# Designing a minibinder against SRP19

The target was SRP19 from Candidatus Marsarchaeota group 2.

Target sequence: MIPREGVRVYVAYFDRNLSRRVRRIPLTLAIQAPTIRELEEACRALGYRFTSLQVKHSAVWWMDGGAVEISGVKKTQALKSLAHELLKIRGAKEVGRR

Starting binder: GGGSPEDREMIRLAYNNAMRMLSEMERNAKSERKRRAAREFKRRFPEMMKRDPKRAANAFDDFYEAFRAQ

Predicted structure:
Amino acid sequence: MIPREGVRVYVAYFDRNLSRRVRRIPLTLAIQAPTIRELEEACRALGYRFTSLQVKHSAVWWMDGGAVEISGVKKTQALKSLAHELLKIRGAKEVGRR
Amino acid sequence: GGGSPEDREMIRLAYNNAMRMLSEMERNAKSERKRRAAREFKRRFPEMMKRDPKRAANAFDDFYEAFRAQ
């Protein structure tokens, strides 16, 4: 049974500066200071149906970077695919510096 | 060989990202001991990734945590 609200994926899950307990992906796939805009872009690139969430008065400060709620996918698959897509987005931005 | 084109691309992206991070760690190390540690890990990492990408990723996570704790 798939949850009605979908899966919640925080921007912090992909941040290389956070401990692996907060970061939910291997460090080899993590990026420096990911943003909610980048996470949204990755969701769109993957064709996900999602809603961006405002995180206010969070008990844990690292959640203040925002989150998305994605329907129709398993969390483990979404994390893998989003990590991959975020790296592609950052690689495209960095081509100009080389 | 094994793995889809997407899997091979993910491994390539992970490898390039990790090598960039290791180069940053080497350059920015505050002590010669940390600089040498990062340089040595960076030297070994390509072969680790060729042999077993999942184990290499775990090793990198462990190294990074220890490196930052010093």

Every structure and binding outcome here came from computation, and none was measured.

## Helix 1 and the edge of helix 3

The first mutation, M21I, changed a methionine on binder helix 1 that lay against target R16 and L27. Its predicted consequence was stronger binding. I21 kept both partners, so its branched, less flexible side chain may simply have fitted the same space better. This variant became the running best.

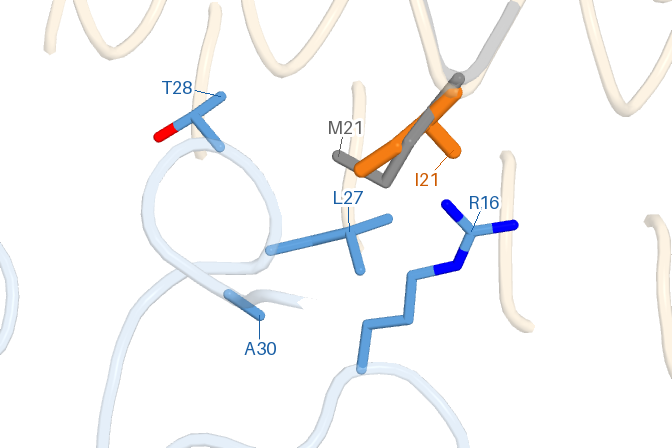
M21I, with the old side chain in gray, the new one in orange, and target R16, L27, T28 and A30 in blue. Dashes in these pictures mark polar contacts in a single prediction; the text goes by what most predictions agree on, which may be fewer bonds.

N58Q lengthened a helix 3 residue that only grazed target R20. After N58Q, the binder showed about the same predicted affinity as the running best. Q58 had no lasting target contact, suggesting a peripheral position, and the mutation was not kept.

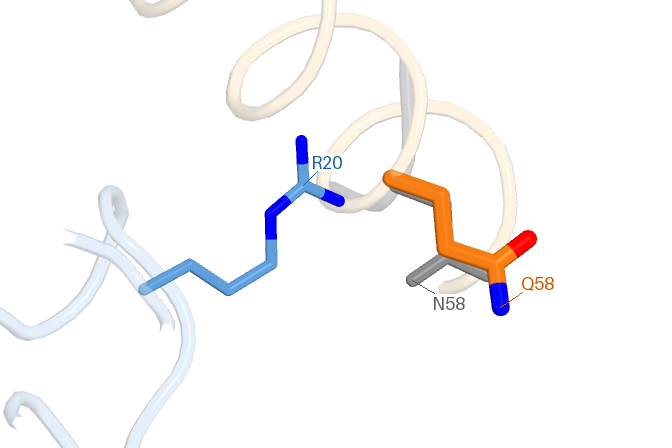
N58Q beside target R20.

M10F put an aromatic ring on helix 1, where methionine had rested against target K80 and H84. The variant was predicted to perform on par with the running best, which stayed in place. F10 touched target L29 and H84, perhaps trading one contact for another of similar worth.

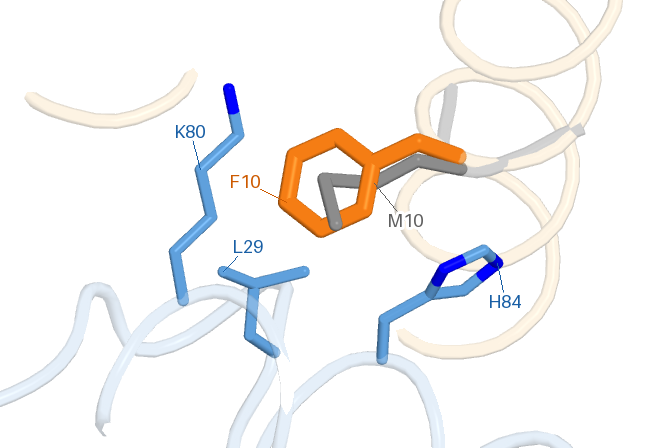
M10F with target L29, K80 and H84.

A14L enlarged a helix 1 alanine that sat against target T28. In this variant, modelled recognition of the target was far poorer. No reliable bound arrangement emerged; leucine probably needed more room than the close approach to the target allowed.

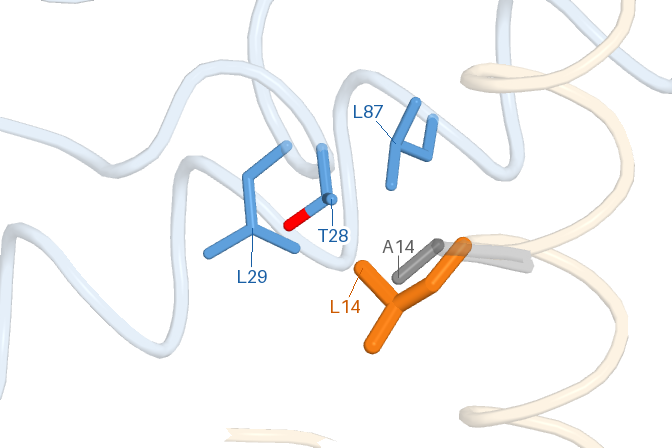
A14L with target T28, L29 and L87.

I21E placed an acid where the binder's isoleucine met target R16 and L27. Introducing it greatly decreased predicted affinity, and the binder could not be placed with confidence. Despite the nearby arginine, the site seemed to need a nonpolar side chain, since drawing a charge out of water to lie against leucine is costly.

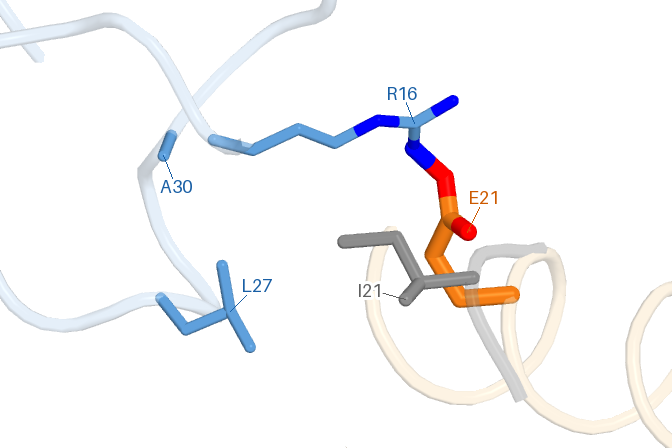
I21E with target R16, L27 and A30.

E6D+L13I altered two helix 1 residues: E6 had brushed target H84, and L13 had leaned on target K88. The computed consequence was much weaker binding. D6 made no steady contact, while I13 met target L87 and K88. This variant alone could not apportion the loss between the mutations.

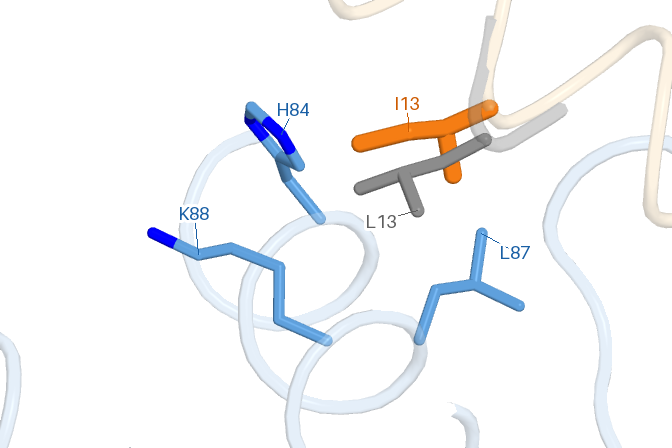
L13I from the double variant, with target H84, L87 and K88.

L13I was then made alone, again replacing the leucine next to target K88. Afterward, the binder showed a loss in predicted affinity relative to the running best. I13 lay against target H84 and L87, and the salt bridge from binder R20 to target E94 disappeared. Branching nearer the backbone may have shifted the helix. The milder loss suggested that E6D had added to the damage in the pair.

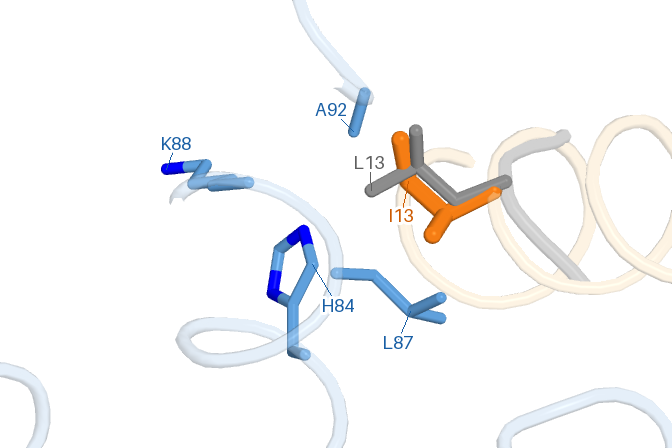
L13I alone, with target H84, L87, K88 and A92.

## Helix 3 and neighboring helix 2

R68Y replaced a helix 3 arginine that hydrogen-bonded to the backbone of target N17. The variant was predicted to perform worse than the running best, which still carried only M21I. Y68 found no steady partner, probably because its rigid ring could not reach the target loop as the long, flexible arginine had.

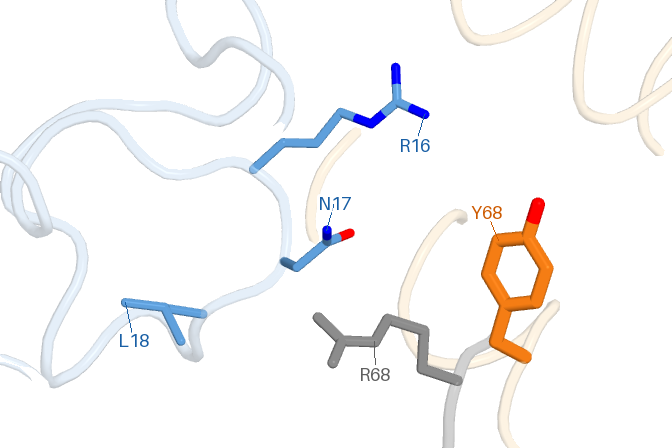
R68Y with target R16, N17 and L18.

E65R reversed the charge of a helix 3 residue in light contact with target R20. Predicted recognition of the target was much poorer, and no dependable model of the complex resulted. Repulsion from the arginine-rich target loop was a plausible cause, because charges act even without close packing.

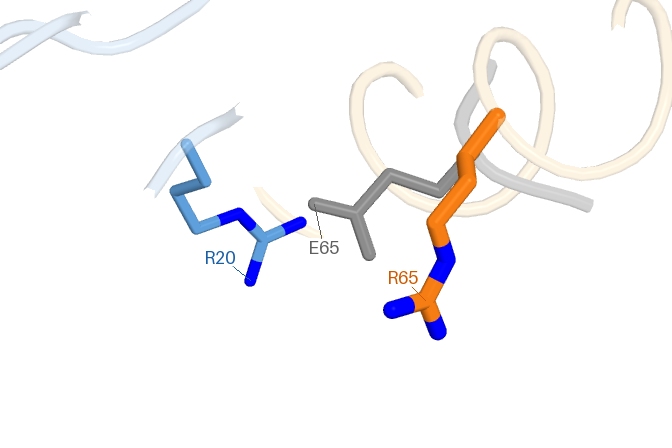
E65R beside target R20.

F45V shrank a helix 2 residue that just reached target T28. Introducing it decreased the binder's computed affinity. V45 had no consistent target contact, and binder A18, R20 and R68 lost their respective interactions with target T28, E94 and N17. Binder R20 also drew near the like-charged target R16. Such scattered changes suggested that F45 supported the binding helices from within the fold.

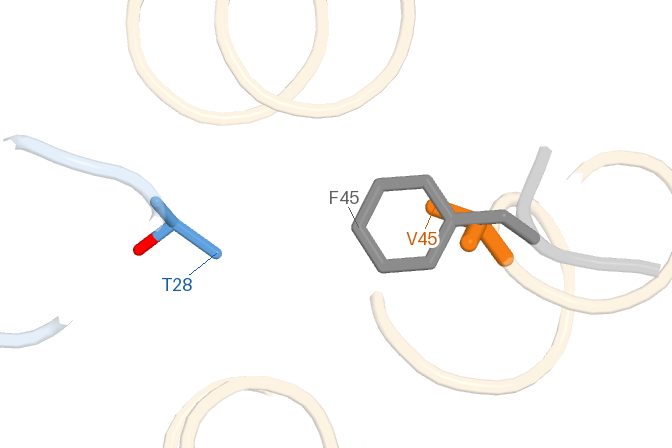
F45V beside target T28.

Y64D exchanged a helix 3 tyrosine lying on target L27 for a small acid. The predicted consequence was strengthened binding. D64 still touched target L27, while binder R68 gained a hydrogen bond to the backbone of target R16 and approached target R23. The new negative charge may have suited these arginines and eased their mutual repulsion. Although binder M10 and D61 lost their packing against target K80 and L27, respectively, M21I+Y64D became the running best.

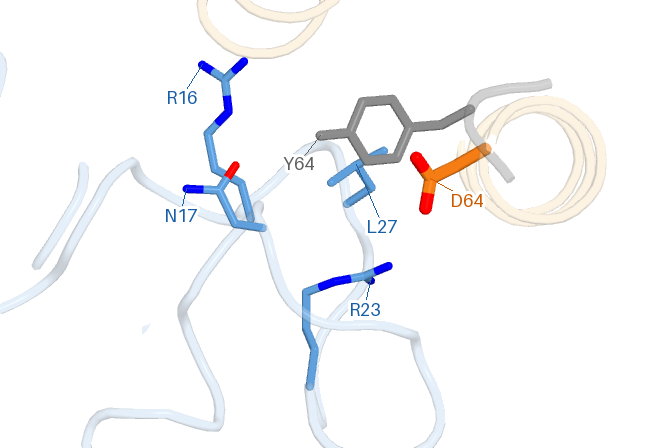
Y64D with target R16, N17, R23 and L27.

## The surface around target R16, L27 and T28

A14V added two methyl groups to the binder alanine facing target T28. After A14V, the binder showed a large loss in predicted affinity. V14 still touched T28, so the contacts did not explain the drop. Together with A14L, the result pointed to a space too tight for larger side chains.

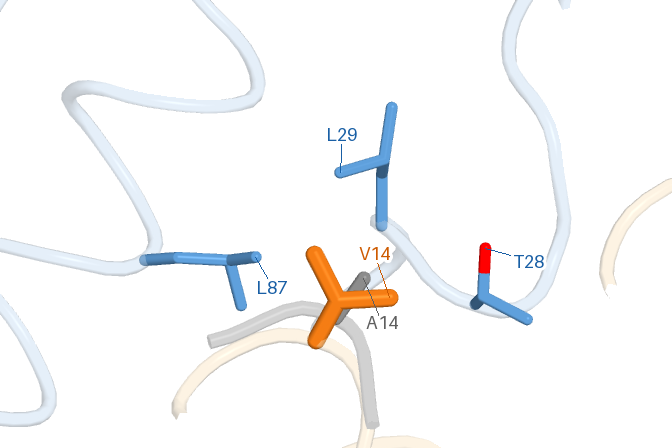
A14V with target T28, L29 and L87.

E24M removed a helix 1 acid that formed a salt bridge with target R16. This variant was predicted to perform far worse than the running best. M24 lay against the same arginine, but nonpolar contact apparently could not substitute for the charge pair.

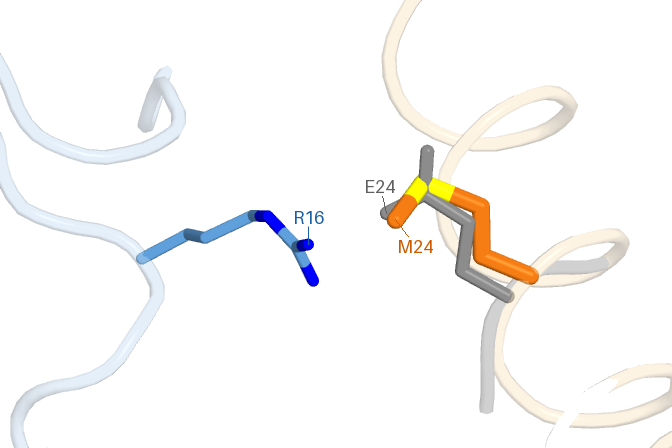
E24M beside target R16.

D64F put a ring back on helix 3, where aspartate touched target L27. Modelled recognition of the target was far poorer. F64 kept that contact and binder D61 regained its own packing there, but binder R68 lost its bond to the target R16 backbone and withdrew from target R23. This largely undid the changes seen with Y64D, supporting the inference that a small acid suited the site better than a ring.

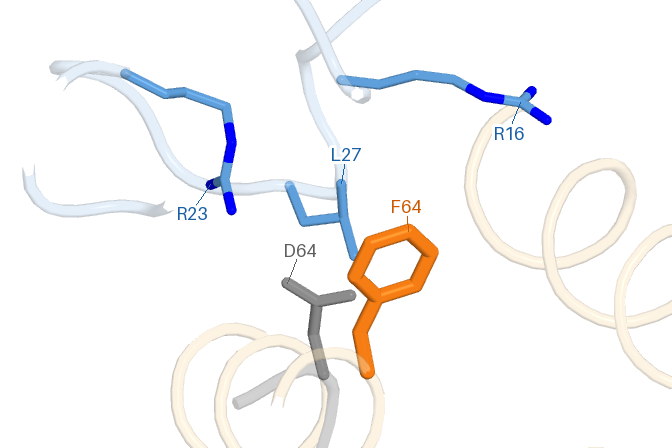
D64F with target R16, R23 and L27.

A14W+I21E changed both the binder alanine on target T28 and the isoleucine on target R16 and L27. Introducing the pair sharply decreased expected affinity and left no trustworthy bound structure. Neither effect was isolated here, although I21E alone and smaller enlargements of A14 had each been very costly.

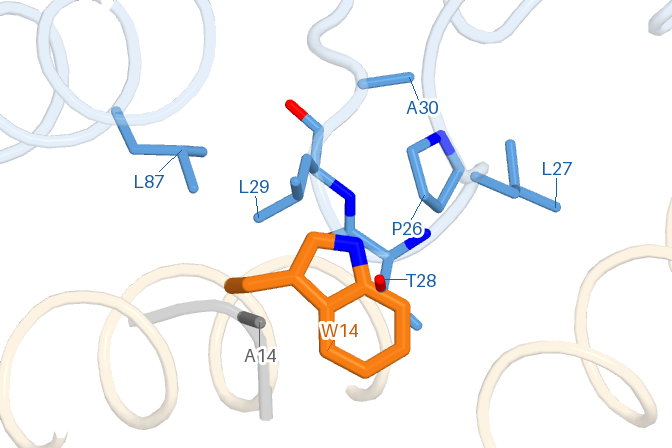
A14W laid onto the earlier design's pose, with target P26, L27, T28, L29, A30 and L87.

N17W+D64I replaced two polar binder residues. N17, on helix 1, had hydrogen-bonded to the backbone of target T28 and A30 and touched target L87, while D64 had met target L27. The predicted consequence was greatly weakened binding, with the binder's placement uncertain. Tryptophan probably could not reproduce the amide's bonds, and isoleucine lacked the acid's charge, but their separate costs remained unknown.

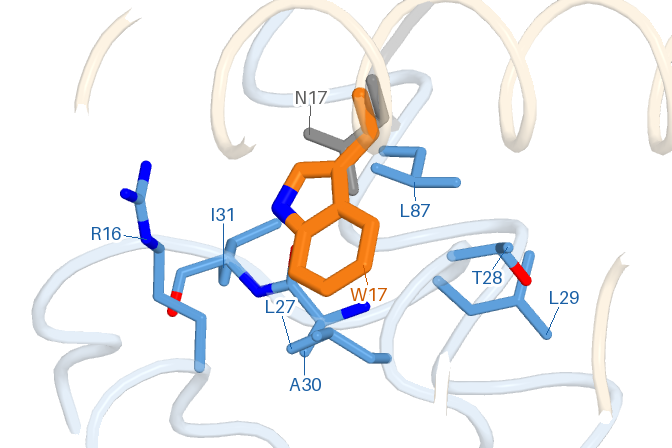
N17W laid onto the earlier design's pose, with target residues including T28, A30 and L87.

## The N-terminal end of helix 1

P5S+M10T replaced a binder proline with no lasting target contact and a methionine that now lay against target H84 and K88. After these mutations, the binder showed a gain in predicted affinity over the running best, and both were kept. T10 hydrogen-bonded to target H84, and binder E9 and A14 gained contacts with target H84 and L29, respectively. Binder L13 left target K88, and binder R68 no longer sat near target R23. The new bond or a more flexible helix end may have helped, but neither mutation was tried alone.

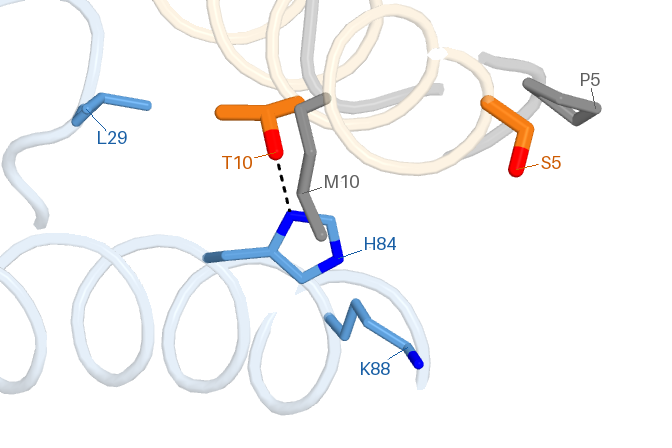
P5S+M10T with target L29, H84 and K88.

## The whole interface

The best design overall was P5S+M10T+M21I+Y64D, which was predicted to bind far better than the starting binder and gave a confidently modelled interface.

Final binder: GGGSSEDRETIRLAYNNAMRILSEMERNAKSERKRRAAREFKRRFPEMMKRDPKRAANAFDDFDEAFRAQ

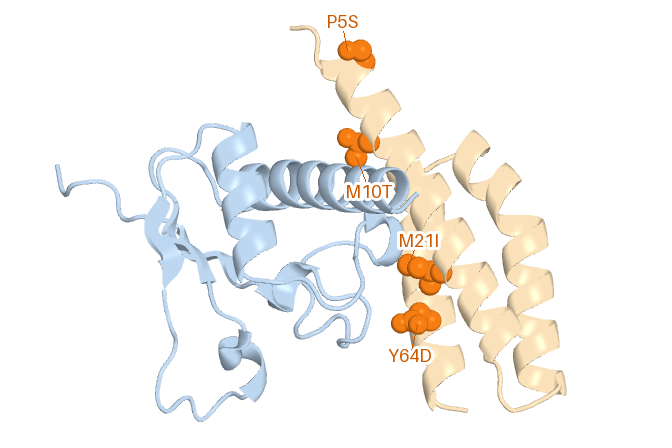
The final complex, with the target in pale blue, the binder in pale orange, and the side chains changed by P5S+M10T+M21I+Y64D as orange spheres.

On binder helix 1, the predictions favored a close fit around target L27 and T28: a small alanine at 14, a nonpolar isoleucine at 21, and probably the backbone-binding asparagine at 17. Toward target H84, they favored leucine at 13, and threonine at 10 together with serine at 5. Binder F45 appeared to support the interface, while A18 and F60 touched its center but were never varied.

Toward the target's arginine-rich loop, the predictions favored acids at binder positions 24, 64 and 65, with R68 reaching the loop's backbone. Binder D61 and D62 supplied further salt bridges there, as did binder R20 with target E94, though none was mutated. The changes to avoid, by these predictions, were added bulk at 14, an acid at 21, a small side chain at 45, rings at 64 or 68, and neutralizing or reversing the acids that faced the target's arginines.